Interviewer: The target is the molybdopterin synthase catalytic subunit from Pseudomonadota: MFDLTEQAIDSQALRQQLLNNEQCGAFLSFEGWVRRQNDGQRVDYLVYSVYEELARRQGQAVIEEAKRRFGLEAAVCVHRYGRLEVGDMAVWVGVTAGHRDMAFAGCRYIIDTVKAEVPIWKQEFYSGQVVAAWLDNQTADAKRRLLK

The starting minibinder is: GASRANYSDEERAALRAAMRESVRENAREAKANVRKVIDIPKYFGLDTDEFLAELREIVEEEQ

Folding the sequences together gives this model.
């Protein structure tokens, strides 16, 4: 399941939903958080935006492919959107599998593919004394183009 | 090559429009002394130089 929420992610509840399966020998989760520092700059807060219908479709497709490719019994990704503070959880991924190798591979595939292909984007807001920085997953060239 | 997230021309246009609107709204709500940075993952032709310049202009207008 892929889901979007404006609310704080309840990772304990999500974990409990996945743990009742006698057929699985492995559970793995990943959590992404908002960090205080990014590229040497002090983050104040950030806003995640989403194109909801397309994001739900693409995110569900990622989950279904992960389940087929890695033989996962269950796979969940929940991504938060809206304003997030430093220390807030932005994304939770949880998977169950027969054995650990597929749990690791499946969890890695889900988070990497969600970040690359699901239309969720962010704006980071820094303390006022810091020079504006474009935090693209690209080079300083992208930063220079944005700040002209 | 190509990624599996292969958006149509219509989907790319809708995504760009949604990004412009979100950038405008968030820039209006930000404090005047807080710098804004936009992080857009690569979505097959959405991160063109022209589009990034448009987003920069939106942020500047709302300062």
């Amino acid at each position: 399941m892929f889901d979007l929420t404006e609310q704080a992610i309840d990772s304990q509840a999500l974990r409990q939903q996945l743990l009742n399966n006698e057929q699985c020998g492995a559970f793995l989760s990943f959590e992404g958080w908002v960090r205080r520092q990014n590229d040497g700059q002090r983050v104040d807060y950030l806003v995640y935006s989403v194109y909801e219908e397309l994001a739900r479709r693409q995110g569900q497709a990622v989950i279904e492919e992960a389940k087929r490719r890695f033989g996962l019994e269950a796979a969940v990704c929940v991504h938060r959107y809206g304003r997030l503070e430093v220390g807030d959880m932005a994304v939770w991924v949880g998977v169950t599998a027969g054995h650990r190798d597929m749990a690791f591979a499946g969890c890695r595939y889900i988070i990497d593919t969600v970040k690359a292909e699901v239309p969720i984007w962010k704006q980071e807001f820094y303390s006022g004394q810091v020079v504006a920085a474009w935090l693209d997953n690209q080079t300083a060239d992208a930063k220079r183009r944005l700040l002209k | 090559g190509a990624s599996r997230a292969n958006y149509s021309d219509e989907e790319r246009a809708a995504l760009r429009a949604a990004m412009r609107e979100s950038v405008r709204e968030n820039a209006r709500e930000a404090k005047a002394n807080v710098r804004k940075v936009i992080d857009i993952p690569k979505y097959f032709g959405l991160d063109t130089d022209e589009f990034l310049a448009e987003l920069r202009e939106i942020v500047e207008e709302e300062q």

Designer: All structures and binding outcomes here are computed, not measured.

Interviewer: Does changing the binder's Ala32 to Pro, Lys36 to Gln and Tyr43 to Gly hurt or help?

Designer: Loop residue Ala32 has no steady partner, strand Lys36 grazes target Glu124, and loop Tyr43 rests on target Glu117. The changes help predicted binding greatly, making this mutant the incumbent. The binder shifts and forms backbone hydrogen bonds: Pro32 to target Lys148, Gln36 to Leu147 and Lys148, and Gly43 to Ala116. Glycine may allow a closer approach, though no change is isolated.

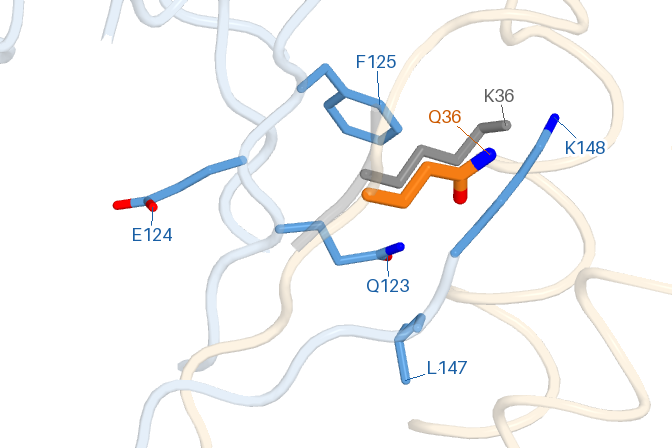
Lys36 to Gln, old side chain gray and new orange, with target Phe125, Leu147 and Lys148 in blue. Dashes in these pictures mark polar contacts in a single prediction; a bond that most other predictions lack is treated as absent in the text.

Interviewer: Do Ala5 to Thr, Ile38 to Glu and Phe44 to Arg disrupt association?

Designer: Loop residues Ala5 and Phe44 touch target Glu117, while strand Ile38 contacts target Trp121, Gln123 and Leu147. Yes, predicted association is badly disrupted. Arg44 pairs with Glu117, but Glu38 loses the packing, suggesting that charge suits that site poorly.

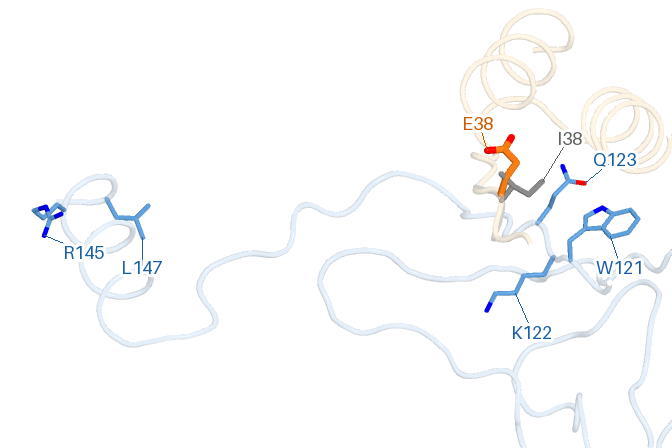
Ile38 to Glu, with target Trp121, Gln123 and Leu147.

Interviewer: What would you expect from Ala5 to Asn, Ile38 to Gln and Asp39 to Trp?

Designer: Beyond those Ala5 and Ile38 contacts, strand Asp39 forms a salt bridge with target Lys122. Expect much weaker binding. Trp39 keeps a backbone bond to Lys122 but cannot pair charges, and Gln38 leaves target Leu147. Either loss could matter.

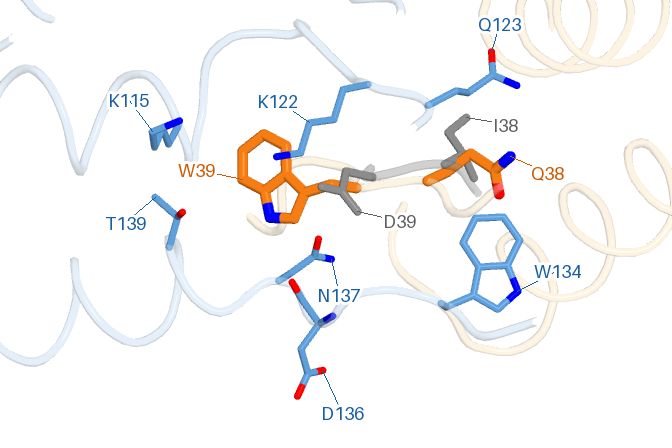
Asp39 to Trp and Ile38 to Gln, with target Lys122, Gln123 and Trp134.

Interviewer: Do Leu15 to Ala, Asp39 to Leu and Pro41 to Leu enhance binding?

Designer: Leu15, in the first helix, meets target Tyr51, Pro119 and Trp121. Loop Pro41 shares Trp121, and Asp39 holds Lys122. No, predicted binding falls sharply, with no reliable placement. Lost hydrophobic bulk and charge pairing may both contribute.

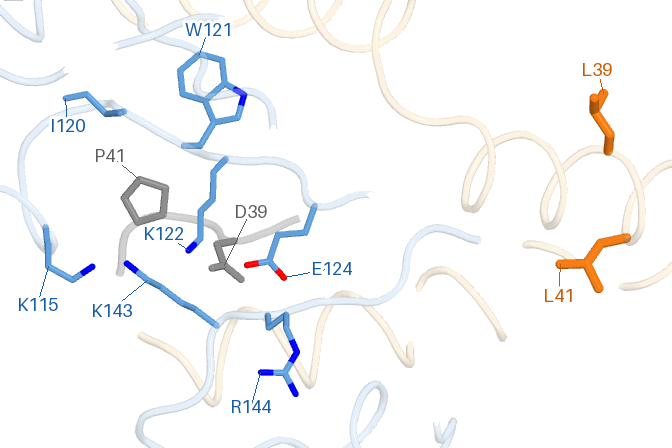
Asp39 to Leu and Pro41 to Leu, overlaid on the earlier pose, with target Trp121 and Lys122.

Interviewer: What follows from Ala5 to Ser, Asn26 to Ser, Ile38 to Val and Phe44 to Leu?

Designer: Helical Asn26 touches target Val47 and, like Ile38, Gln123. Phe44 spans target Glu117 to Pro119, sharing Glu117 with Ala5. The prediction is improvement, giving a new incumbent. Leu44 still covers Pro119, Ser26 still bonds Gln123, and binder Asn6 gains target Gln58 and Glu117, perhaps offsetting Val38's looser fit.

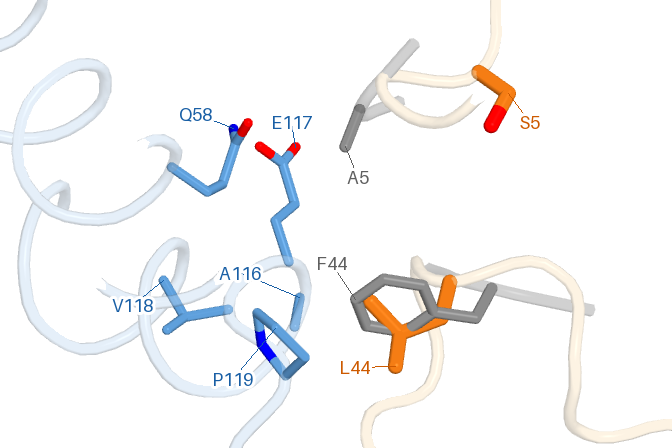
Phe44 to Leu and Ala5 to Ser, with target Gln58, Glu117 and Pro119.

Interviewer: Do Tyr7 to Leu, Ala30 to Gly, Pro32 to Ala and Gln36 to Phe hurt or help?

Designer: Loop Tyr7 touches target Leu54 and Gln58 and bonds Glu117's backbone. Loop Ala30 and Gln36 meet target Phe125, Gln36 also bonds Gln123, and Pro32 is now free. The changes hurt predicted binding severely. Leu7 and Phe36 still pack but cannot make those side-chain hydrogen bonds, a plausible cost.

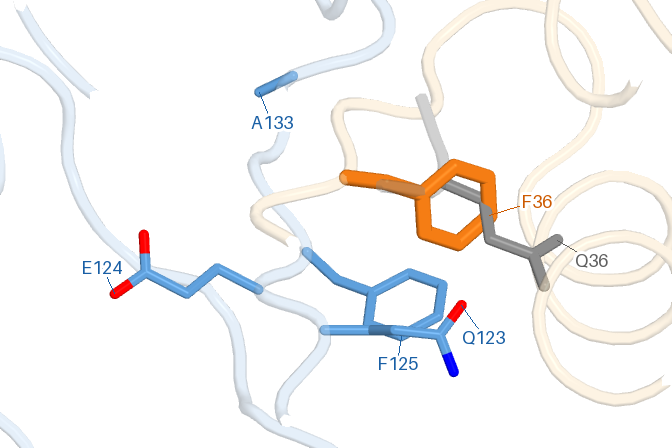
Gln36 to Phe, with target Gln123 and Phe125.

Interviewer: Do Tyr7 to His, Arg35 to His and Lys42 to Asp disrupt association?

Designer: Tyr7 sits as before, strand Arg35 bonds target Gln41 and Tyr126, and loop Lys42 brushes target Lys115 and Ala116. No, predicted association is about the same, and the incumbent stays. His7 disengages, but His35 keeps the Tyr126 backbone bond and reaches target Lys148, possibly compensating.

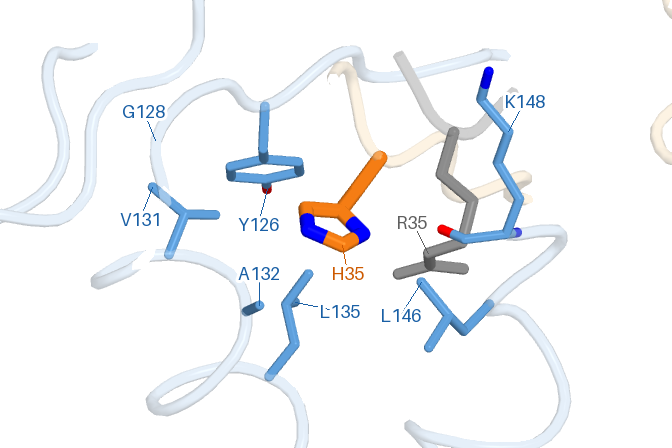
Arg35 to His, with target Tyr126 and Lys148.

Interviewer: What should Ala18 to Lys, Gln36 to Lys and Leu44 to Phe do?

Designer: Helical Ala18 lies against target Tyr51 and Trp121, Gln36 bonds target Gln123, and Leu44 covers Glu117 and Pro119. Expect far weaker binding. All three replacements find packing, but the binder shifts and Lys36 lacks the Gln123 bond. Lys18 may also crowd the aromatic patch.

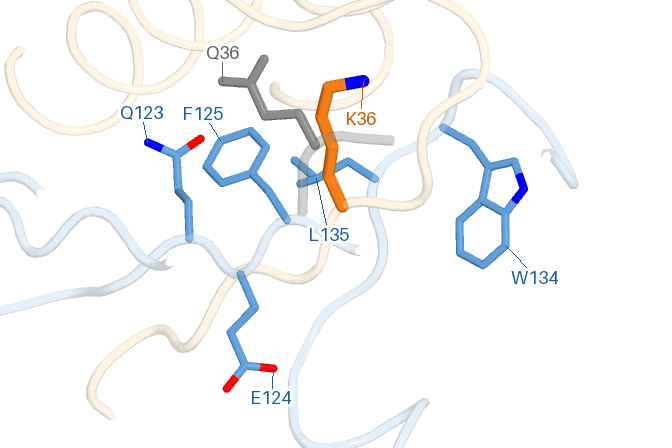
Gln36 to Lys, with target Gln123, Phe125 and Leu135.

Interviewer: Do Tyr7 to Arg, Val23 to Phe, Arg35 to Lys and Gly43 to Tyr enhance binding?

Designer: Helical Val23 skims target Gln123, while Tyr7, Arg35 and Gly43 bond the target backbone at Glu117, Tyr126 and Ala116. No, modelled binding drops steeply. Arg7 disengages, and Tyr43 gains packing but loses its backbone bond. Added bulk may displace the strand, since binder Asp39 loses its backbone bond too.

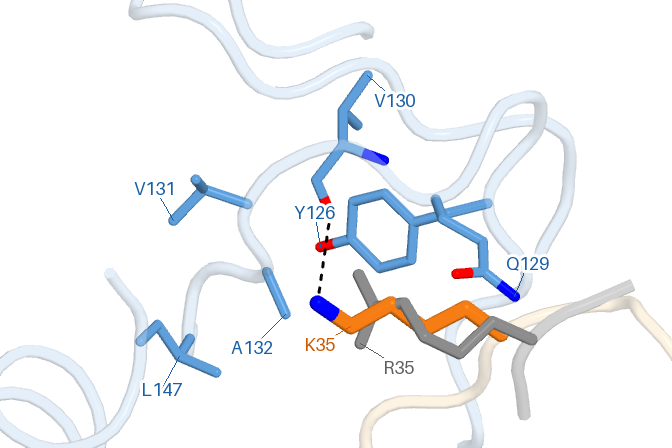
Arg35 to Lys, the old binder overlaid on the new pose, with target Tyr126 and Gln129.

Interviewer: What is your verdict on Ser3 to Lys, Ser26 to Asn and Val38 to Ile?

Designer: Loop Ser3 has no stable contact, Ser26 bonds target Gln123, and Val38 grazes Lys122 and Gln123. Improvement is predicted, and this becomes the incumbent. Lys3 stays free, Asn26 adds target Val47 and Phe125, and Ile38 regains target Leu147 and a backbone bond to Arg145. The larger side chains at 26 and 38 probably fill the interface better.

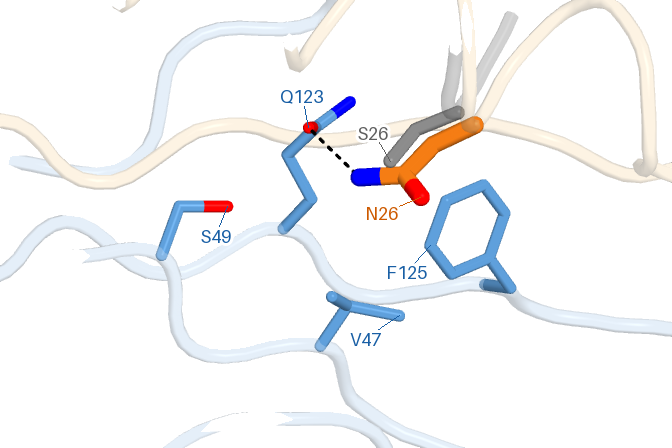
Ser26 to Asn, with target Val47, Gln123 and Phe125.

Interviewer: Do Leu15 to Ser, Asn33 to Gln, Ile38 to Lys and Asp47 to Glu hurt or help?

Designer: Leu15 and Ile38 cover target Tyr51 and Leu147, respectively. In the loops, Asn33 brushes target Lys148 and Asp47 pairs with target Arg145. Predicted binding suffers greatly, and no dependable pose emerges, perhaps because two hydrophobic anchors turn polar.

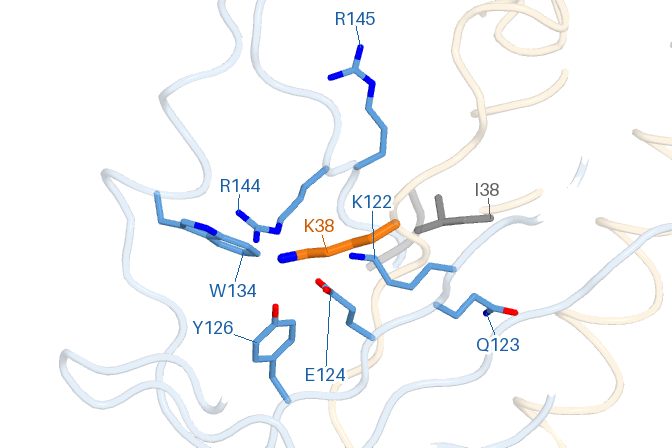
Ile38 to Lys, overlaid on the earlier pose, with target Gln123 and Arg145.

Interviewer: Do Pro41 to Ser, Lys42 to Phe and Leu52 to Ser disrupt association?

Designer: Pro41 nestles against target Ala116, Ile120 and Trp121, Lys42 makes only glancing contacts, and second-helix Leu52 touches target Arg145. Yes, modelled association is heavily disrupted. No replacement holds a contact, so lost nonpolar packing and loop rigidity are plausible causes.

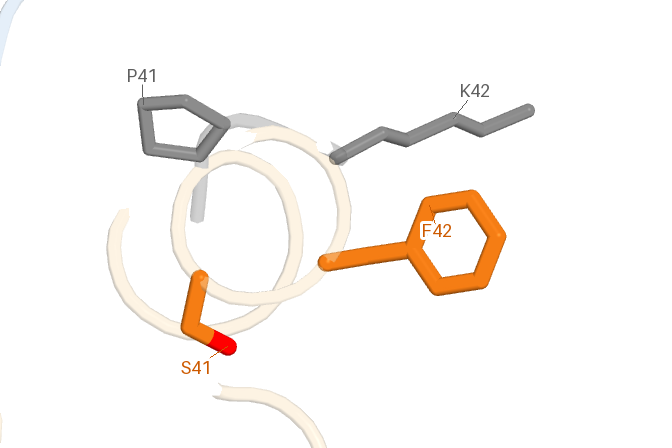
Pro41 to Ser and Lys42 to Phe, the old binder overlaid on the new pose, with no target residue near enough to draw.

Interviewer: What would you expect from Val37 to Leu, Asp39 to Asn and Asp47 to Glu?

Designer: Strand Val37 contacts target Tyr126, Arg144 and Leu146, and the aspartates pair with target Lys122 and Arg145. Weaker binding is expected. Leu37 and Asn39 keep their backbone bonds, but both salt bridges vanish, suggesting that charge and side-chain length both matter.

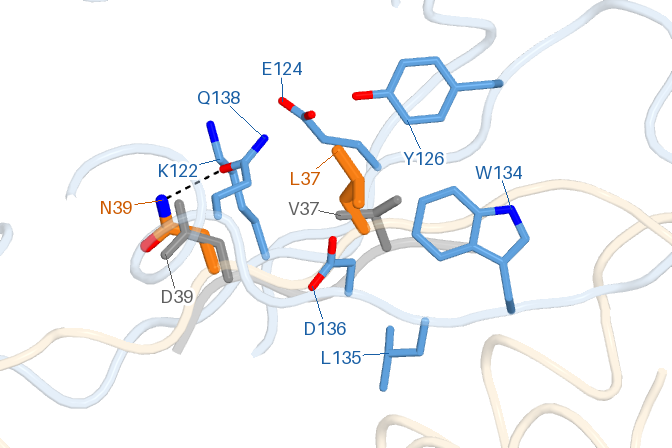
Val37 to Leu and Asp39 to Asn, with target Lys122, Glu124 and Tyr126.

Interviewer: Do Met19 to Phe, Arg35 to Tyr and Pro41 to Met enhance binding?

Designer: Helical Met19 and Pro41 touch target Trp121, and Arg35 lies on target Val130 and Leu146. No, predicted binding is greatly reduced. The replacements may fit poorly, but without a credible pose, contacts cannot explain it.

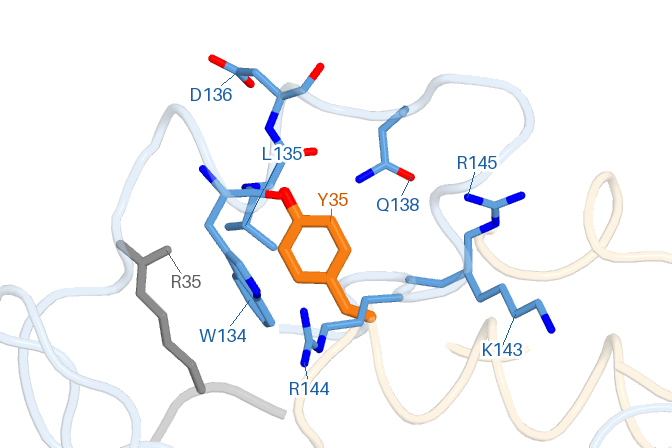
Arg35 to Tyr, overlaid on the earlier pose, with target Trp134, Leu135 and Arg144.

Interviewer: Which word describes Val37 to Lys, Pro41 to Ile and Leu44 to Ile?

Designer: Val37 pairs with target Glu124's backbone, Pro41 meets target Trp121, and Leu44 covers Pro119. Decline is predicted, and a large one. Ile44 keeps Pro119, but Ile41 detaches and Lys37 bonds target Lys122 and Gln123 instead, suggesting a slipped strand.

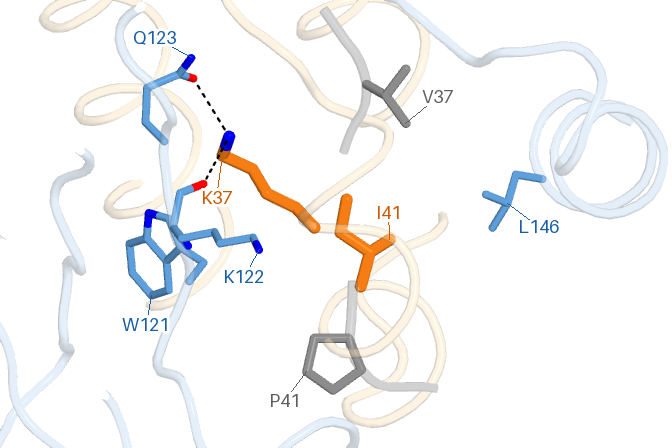
Val37 to Lys and Pro41 to Ile, the old binder overlaid on the new pose, with target Trp121, Lys122 and Gln123.

Interviewer: Do Val23 to Asp, Arg35 to Phe and Gly43 to Phe hurt or help?

Designer: Val23 now touches target Leu147, while Arg35 and Gly43 bond target Tyr126 and Ala116. They hurt predicted binding badly, leaving the placement uncertain. Charge beside a leucine and bulk in the loop are both possible causes.

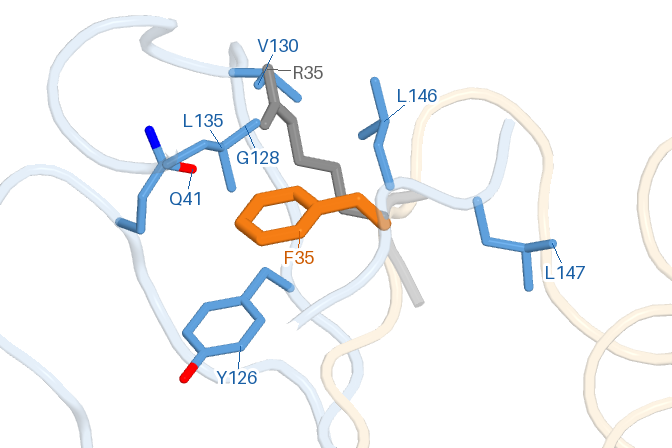
Arg35 to Phe, with target Tyr126, Val130 and Leu146.

Interviewer: Do Leu15 to Trp, Lys42 to Asp and Arg56 to Met disrupt association?

Designer: Leu15 contacts target Tyr51, Leu54 and Pro119, Lys42 skims Ala116, and second-helix Arg56 bonds target Leu146's backbone. Yes, predicted association is far weaker. Trp15 loses Leu54 and Met56 lets go. These seem likelier causes than Asp42, which also appears in a neutral mutant.

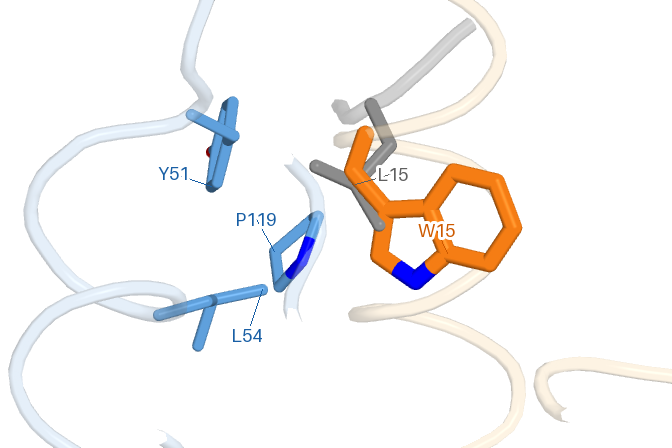
Leu15 to Trp, with target Tyr51, Leu54 and Pro119.

Interviewer: Which design is best overall?

Designer: The incumbent, with far better predicted binding than the start. It carries Ser3 to Lys, Ala5 to Ser, Ala32 to Pro, Lys36 to Gln, Tyr43 to Gly and Phe44 to Leu: GAKRSNYSDEERAALRAAMRESVRENAREAKPNVRQVIDIPKGLGLDTDEFLAELREIVEEEQ

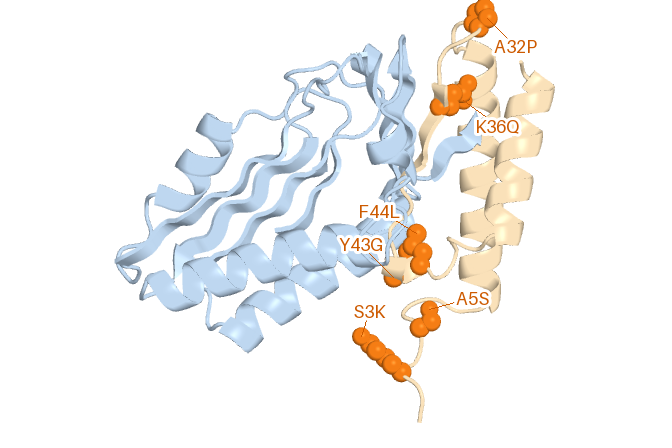
The final complex, target pale blue and binder pale orange, with side chains that differ from the start as orange spheres.

Interviewer: What does this target want from a binder?

Designer: The predictions favor a strand at binder positions 35 to 39 that pairs its backbone with two target segments, Lys122 to Tyr126 and Arg145 to Lys148. They prefer polar Gln36, branched hydrophobic Val37 and Ile38, and aspartates at 39 and 47 facing target Lys122 and Arg145.

Binder Leu15, Ala18 and Met19 supply nonpolar cover for target Tyr51 and Trp121, while binder Asn26 and Arg56 add hydrogen bonds. The loop after the strand does best with rigid Pro41, tiny Gly43 and aliphatic Leu44.

Because the changes come in groups, individual preferences remain inferences. Still, the predictions argue against putting charge in the hydrophobic contacts, losing the salt bridges, replacing Pro41 or adding bulk at 43.